Target, ribosomal protein L19 from malvids: MVSLKLQKRLAASVLKCGRGKVWLDPNEINEISMANSRQNVRKLVKDGFIIRKPTKIHSRSRARRMKEAKRKGRHSGYGKRRGTREARLPTKILWMRRMRVLRSAL

Starting antibody Fv, numbered sequentially along each chain: VH: QVQLQQPGAELVKPGASVKLSCKASGYTFTLRTMHWVKQRPGHGLEWIGEIFPYDGTTNYNEKIQKKATLTADKSSSTAFMQLSSLTSEDSAVYYCARGHGTGGLDVWGAGTTVTVSS VL: DILLTQSPAILSVSPGERVSFSCRASQSVDIFLHWYQQRTNGSPRLLIKYSTYLVSGIPSRFSGSGSGTDFTLSINSVESEDIANYYCQQNVGLVDTFGSGTKLEIK

This is the structural model for those sequences.
Amino acid sequence: MVSLKLQKRLAASVLKCGRGKVWLDPNEINEISMANSRQNVRKLVKDGFIIRKPTKIHSRSRARRMKEAKRKGRHSGYGKRRGTREARLPTKILWMRRMRVLRSAL
Amino acid sequence: QVQLQQPGAELVKPGASVKLSCKASGYTFTLRTMHWVKQRPGHGLEWIGEIFPYDGTTNYNEKIQKKATLTADKSSSTAFMQLSSLTSEDSAVYYCARGHGTGGLDVWGAGTTVTVSS
Amino acid sequence: DILLTQSPAILSVSPGERVSFSCRASQSVDIFLHWYQQRTNGSPRLLIKYSTYLVSGIPSRFSGSGSGTDFTLSINSVESEDIANYYCQQNVGLVDTFGSGTKLEIK
Repeated sequence: MVSLKLQKRLAASVLKCGRGKVWLDPNEINEISMANSRQNVRKLVKDGFIIRKPTKIHSRSRARRMKEAKRKGRHSGYGKRRGTREARLPTKILWMRRMRVLRSAL
Repeated sequence: QVQLQQPGAELVKPGASVKLSCKASGYTFTLRTMHWVKQRPGHGLEWIGEIFPYDGTTNYNEKIQKKATLTADKSSSTAFMQLSSLTSEDSAVYYCARGHGTGGLDVWGAGTTVTVSS
Repeated sequence: DILLTQSPAILSVSPGERVSFSCRASQSVDIFLHWYQQRTNGSPRLLIKYSTYLVSGIPSRFSGSGSGTDFTLSINSVESEDIANYYCQQNVGLVDTFGSGTKLEIK
């Protein structure tokens, strides 16, 4: 099995991105493995062997609509509660909120 | 099938300019470098330079007189080399060739014979 | 820049003989040395990449060896269709260079 650790590190540096954004063509592993310098990696980028993946952008529209619906008391019935009572709102958090109220009355 | 199409011949006068074309087909033109190579009669191959059509970045052979300007047209998948101030020393066959990363030049055009005569 | 010196300028051999082409680099090009064939009135054709890797579609009688500065292209049994000029090329730096070429003649 050919290791591409060096090539991925060099590619991340050349592309100015994290290693997770580096795509190495899996069909060209042997060709990519021969690169051992930044200049070699630049040639591989220019010929499509190595690509910087685009950043994913996620719409917040559904999240905003759901937040508004829950503020109005929708989608919060017992059939939509999938976690334990403690997972949904820990007792420790409830205690901290109660203590804050008691301290402000003083 | 990958192909690079070049016109066969160009006849030009000394001092003039010529623009040579290299039309690519069978692959994604913008994702591969295009290289240009000169061959004078009775001589070997001389690398002129390269262009990356995606962003137009060029790299030229700095050890020879700069006669060439490389451009690319993404919409027609065509690379161009303009040769200026032509002299008899510029009479040659000019090839375009596709880059293959660090593995050389994997596809070549048939070449354009440029003849500079008065 | 990196100079590639090919020797000899002309090789003359009989069909079926083994022939070797030499290419010497002025400084190390690692394995980034490639071989091309150019027949009369033809375009160059990539034969060997990375010094030793035979390109798909090239006959198995062709082989390459070497790394660093000294490189060899070999044909183990020359055929008449092998009449051509042979060029080495390096692309380790920003500027590519080709060797001066070796002409193969068969007689």

All structures and outcomes here came from computational prediction, not from experiment.

## Candidate 1

Under heavy-chain F52Y and H100W with light-chain K49H and L94Y, predicted affinity moved downward. W100 lay against target F49, but target E31 lost its hydrogen bonds from heavy-chain H100 and light-chain Y50, and its salt bridge from light-chain K49. Stripping this carboxylate of partners probably outweighed the new packing. The starting design remained the template.

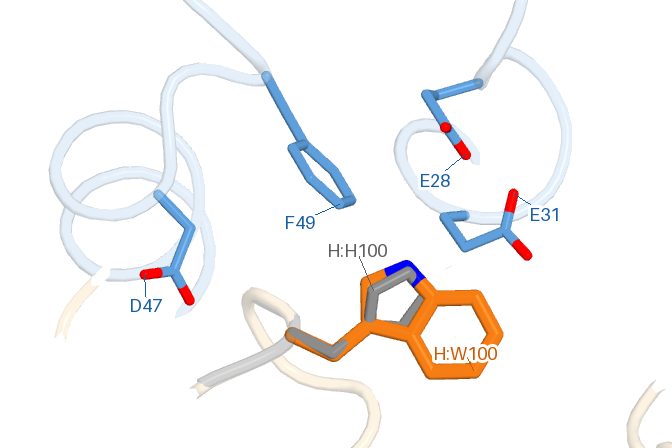
Heavy-chain H100W near target E28, E31, D47 and F49, with the old binder laid onto the new pose (old side chain gray, new orange, target residues blue). Only one of the repeated predictions is pictured each time, with dashes for its possible hydrogen bonds; the discussion ignores those that don't recur across predictions.

## Candidate 2

Heavy-chain L31K, F52T and T102R with light-chain I31F brought a large loss in predicted affinity. No reliable pose emerged, leaving the cause open. Heavy-chain T102 had rested against target N40 and K43, where arginine may have met charge repulsion.

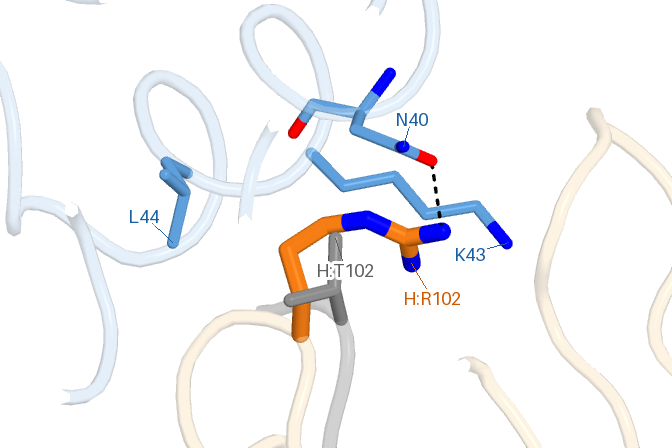
Heavy-chain T102R with target N40, K43 and L44.

## Candidate 3

The predicted effect of heavy-chain T33E and G101V with light-chain F32Q and G93A was a large reduction in binding. The complex could not be placed with confidence. Heavy-chain T33 and G101 had both hydrogen-bonded to target D47, so added negative charge and bulk there were plausible liabilities.

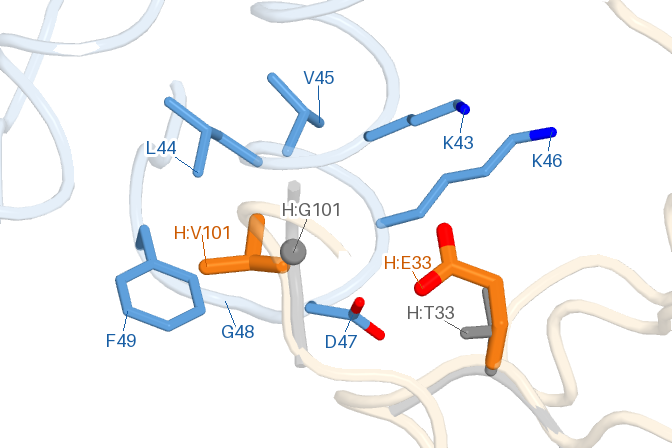
Heavy-chain T33E and G101V, laid onto the earlier pose, beside target K43 through F49.

## Candidate 4

With heavy-chain T33D and light-chain Y53K, modelled affinity fell sharply. The pose was again uncertain. Aspartate may have repelled target D47, which threonine had hydrogen-bonded, while lysine removed an aromatic ring from target M34.

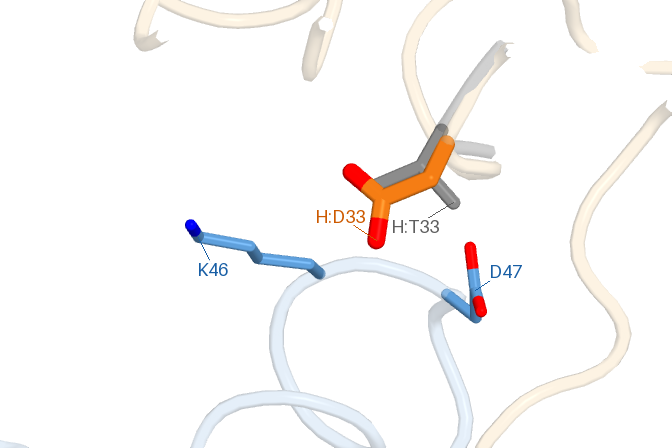
Heavy-chain T33D, laid onto the earlier pose, with target K46 and D47.

## Candidate 5

Heavy-chain G99H with light-chain D30Q gave a large loss in computed affinity. Without a dependable pose, neither swap could be singled out. Histidine added bulk where glycine had grazed target D47, and glutamine replaced the hydrogen-bond partner of target N36.

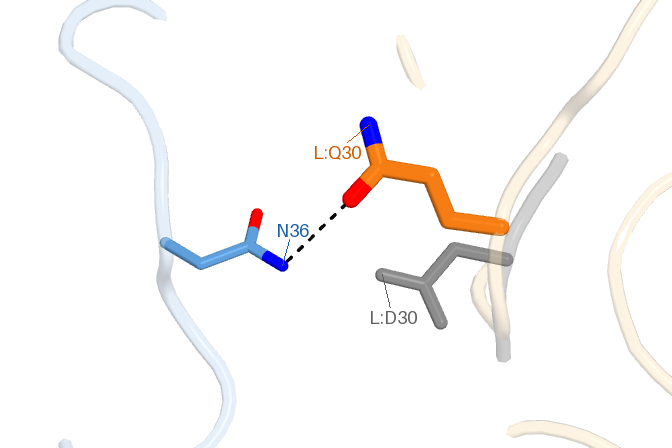
Light-chain D30Q with target N36.

## Candidate 6

Against the template, heavy-chain F52R with light-chain D96E produced a large improvement in predicted binding. R52, in CDR-H2, kept the packing on target K46, which gained a salt bridge from heavy-chain E50. The longer E96, in CDR-L3, formed another with target K43, although light-chain G93 lost its backbone hydrogen bond there. Pairing both lysines with acids probably helped. This became the template.

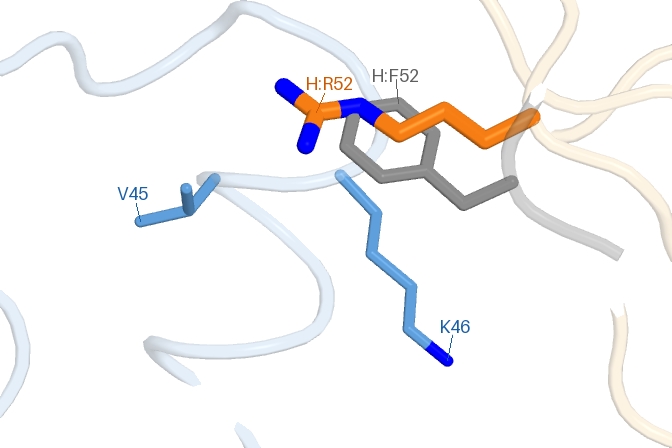
Heavy-chain F52R with target V45 and K46.

## Candidate 7

Under heavy-chain L31K and light-chain I31F, predicted affinity declined. K31 made a backbone-to-backbone hydrogen bond with target G48, and F31 settled against target M34. However, heavy-chain H100 lost its hydrogen bond to target E31, which may have cost more. Neither swap was kept.

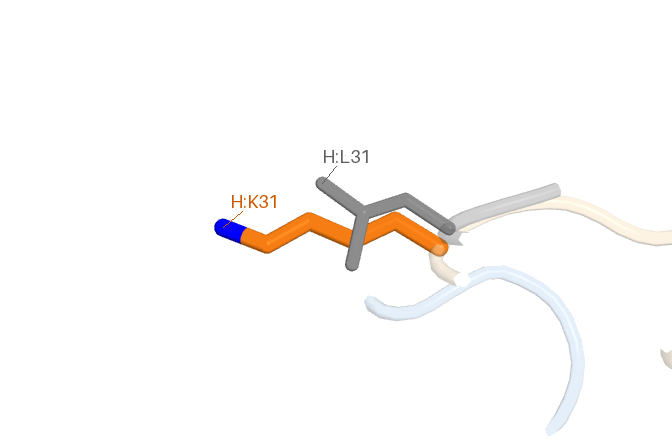
Heavy-chain L31K, with no target residue close enough to be drawn.

## Candidate 8

Light-chain V92N with E96D showed essentially no change in predicted affinity. N92 only brushed the target. D96 held the salt bridge to target K43, and light-chain G93 regained its hydrogen bond. Either acid therefore seemed adequate at 96, hinting that heavy-chain R52 had mattered more in candidate 6. The template stayed.

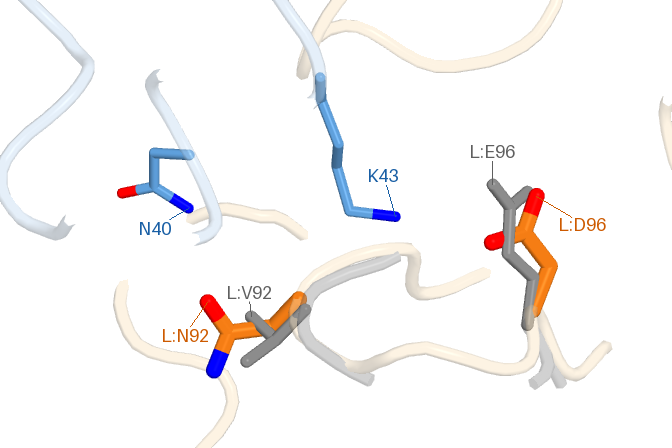
Light-chain V92N and E96D with target N40 and K43.

## Candidate 9

The computed effect of heavy-chain L31K and G101N with light-chain Y53W and G93T was a steep reduction in binding. No trustworthy pose was found. Both glycines had sat near the target, heavy-chain G101 at D47 and light-chain G93 at K43, so side chains may have crowded or reshaped these loops.

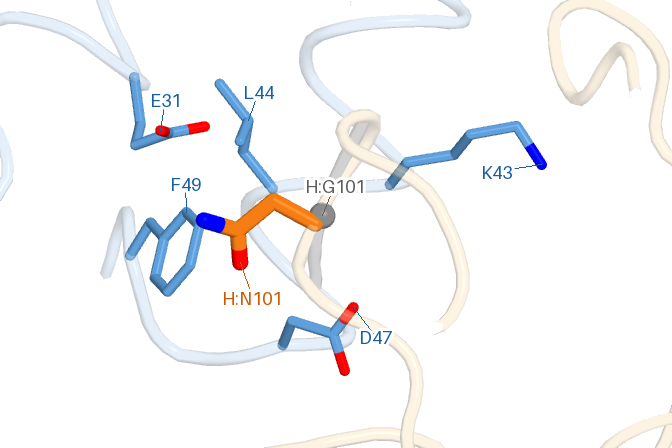
Heavy-chain G101N, laid onto the earlier pose, with target E31, K43, L44, D47 and F49.

## Candidate 10

With heavy-chain T102D and light-chain F32M, predicted affinity barely moved. Both still touched target N40, but D102 gave up packing on target K43 without forming a salt bridge, and M32 gave up target M34. The contacts did not explain why these losses were tolerated. The template was unchanged.

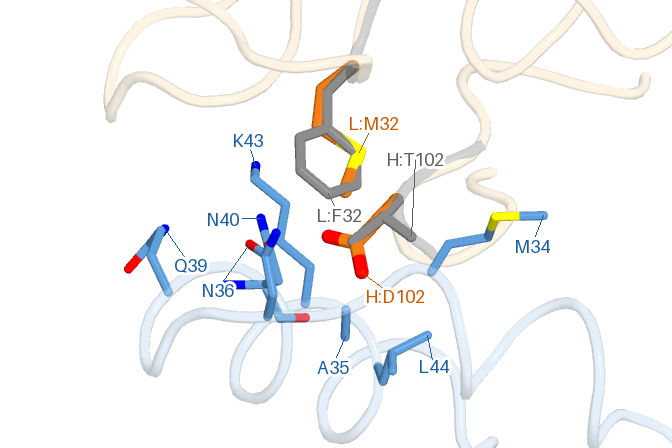
Heavy-chain T102D and light-chain F32M with target M34, A35, N36, Q39, N40, K43 and L44.

## Candidate 11

Heavy-chain L31F with G101L led to a large loss in modelled affinity. The binding pose was unresolved. L31 had only skimmed the target, whereas G101 had made a backbone hydrogen bond to target D47. A third replacement of this glycine accompanying a large loss suggested little room there, though none was tested alone.

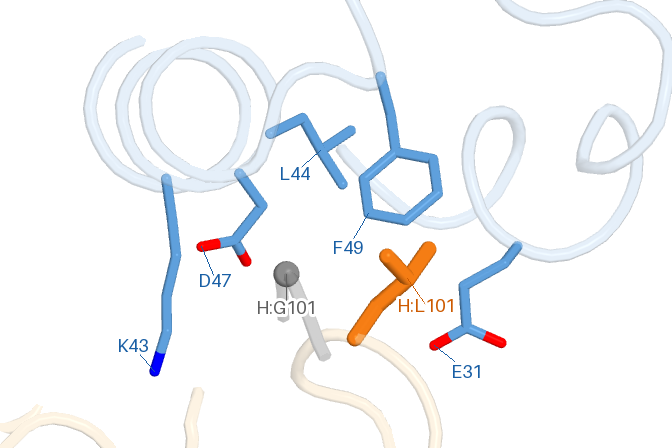
Heavy-chain G101L with target E31, K43, L44, D47 and F49.

## Candidate 12

Heavy-chain L31K, H100N and T102L with light-chain Y53F improved predicted binding over the template. L102, in CDR-H3, extended threonine's contacts with target N40 and K43 to M34, A35 and L44, a largely nonpolar patch suited to leucine. K31, in CDR-H1, formed a salt bridge with target D25 and engaged G48.

Heavy-chain R32 also paired with target E28, and R52 hydrogen-bonded to the backbone of target V45 and K46. N100 surrendered histidine's hydrogen bonds, while F53 stayed on target M34. Credit could not be divided, and all four swaps entered the template.

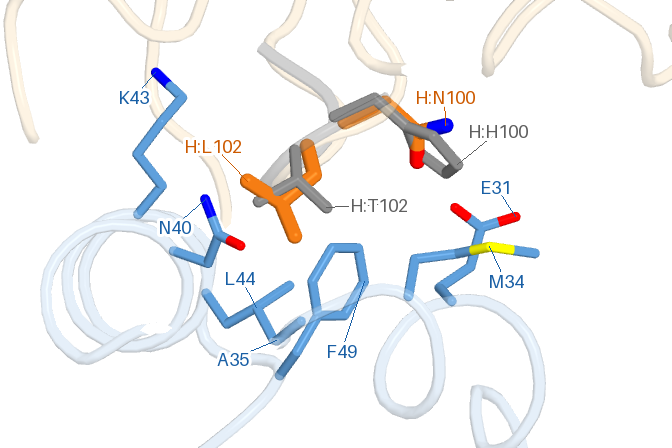
Heavy-chain T102L and H100N with target E31, M34, A35, N40, K43, L44 and F49.

## Candidate 13

Under heavy-chain R52Y and light-chain D30T, expected affinity dropped. Tyrosine still lay on target K46 but lacked arginine's hydrogen bonds to the target backbone, and T30 let go of target N36. The salt bridges to target D25 and E28 also vanished, and new contacts with target D47 and M34 apparently did not compensate. The template stood.

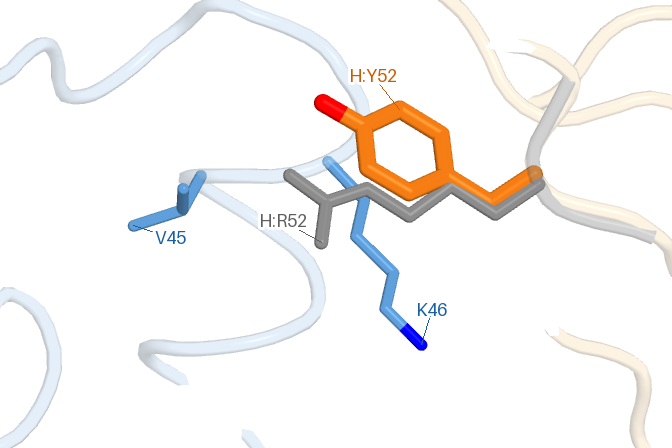
Heavy-chain R52Y with target V45 and K46, the old binder laid onto the new pose.

## Candidate 14

Heavy-chain K31L with R32H registered a loss in predicted affinity. Both new residues made only glancing contact, and the salt bridges to target D25 and E28 were gone, along with packing on target D47, G48 and F49. This acidic edge seemed to favor long, positive side chains, and the template retained them.

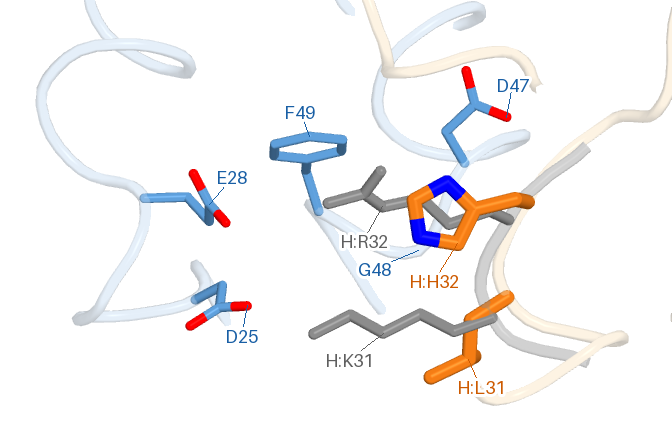
Heavy-chain K31L and R32H with target D25, E28, D47, G48 and F49.

## Candidate 15

The effect of light-chain F32K and F53W on computed binding was about neutral. K32 hydrogen-bonded to target N40 and the M34 backbone, and the larger W53 spread across target N30, E31 and M34. Heavy-chain R32 lost its salt bridge and R52 one hydrogen bond, perhaps cancelling those gains. The swaps were not carried forward.

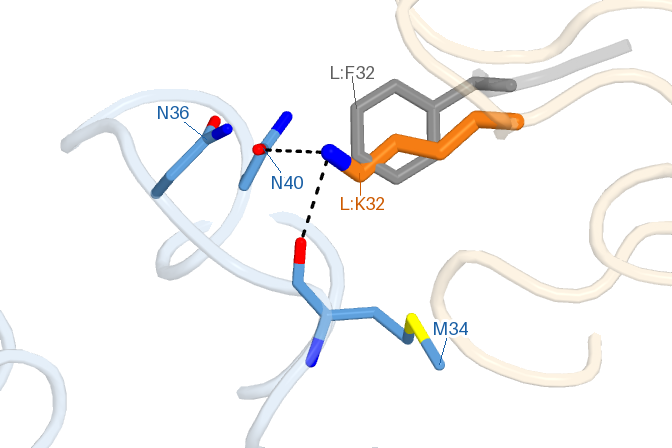
Light-chain F32K with target M34, N36 and N40.

## Candidate 16

With light-chain F32L and K49F, predicted affinity moved far downward. No convincing pose remained. F32 had covered target M34 and N40, but its position had tolerated methionine and lysine. Suspicion therefore fell more on the framework residue K49, whose salt bridge to target E31 phenylalanine could not make.

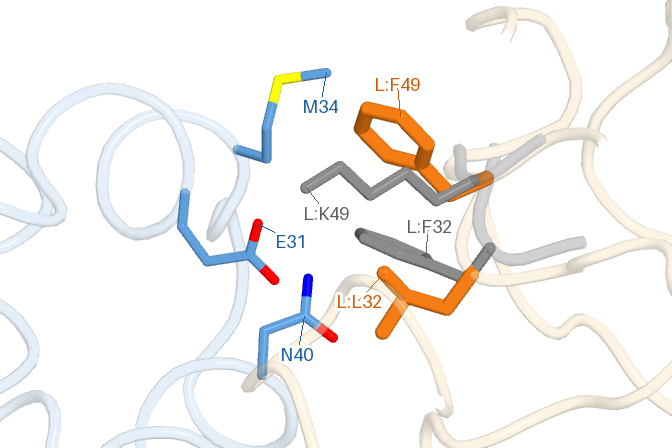
Light-chain F32L and K49F with target E31, M34 and N40.

## What the predictions favor

The best design was candidate 12, predicted to bind far better than the start. It carried heavy-chain L31K, F52R, H100N and T102L, and light-chain Y53F and D96E.

Final sequence: VH: QVQLQQPGAELVKPGASVKLSCKASGYTFTKRTMHWVKQRPGHGLEWIGEIRPYDGTTNYNEKIQKKATLTADKSSSTAFMQLSSLTSEDSAVYYCARGNGLGGLDVWGAGTTVTVSS VL: DILLTQSPAILSVSPGERVSFSCRASQSVDIFLHWYQQRTNGSPRLLIKYSTFLVSGIPSRFSGSGSGTDFTLSINSVESEDIANYYCQQNVGLVETFGSGTKLEIK

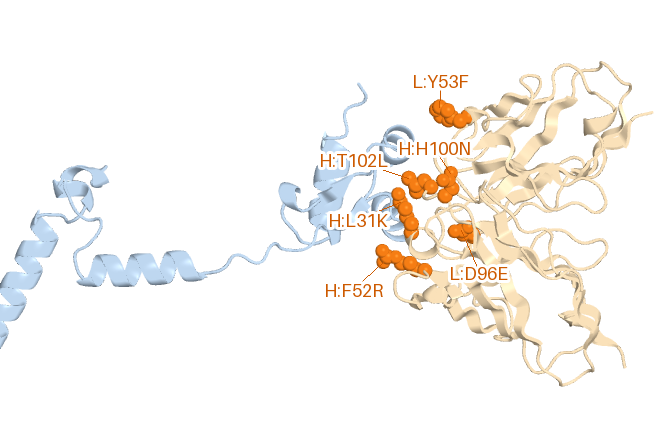
The whole final complex, with the target pale blue, the binder pale orange and side chains differing from the start as orange spheres.

The predictions favor matching this target's charges around a small nonpolar patch. Target D25, E28 and E31 call for basic partners at heavy-chain 31 and 32 and light-chain 49. Target K46 and K43 call for acids at heavy-chain 50 and light-chain 96. Heavy-chain T33 and G101 hold target D47, heavy-chain R52 bonds to the neighboring target backbone, and light-chain D30 bonds to target N36. Around target M34, the favored design uses leucine at heavy-chain 102 and aromatic rings at light-chain 32, 50 and 53, though 32 and 102 also tolerated other chemistry.

Because swaps always came in groups, the cautions are inferences: avoid acids at heavy-chain 33, any side chain at heavy-chain 101, replacing light-chain D30, and removing the positive charges that face target D25, E28 and E31.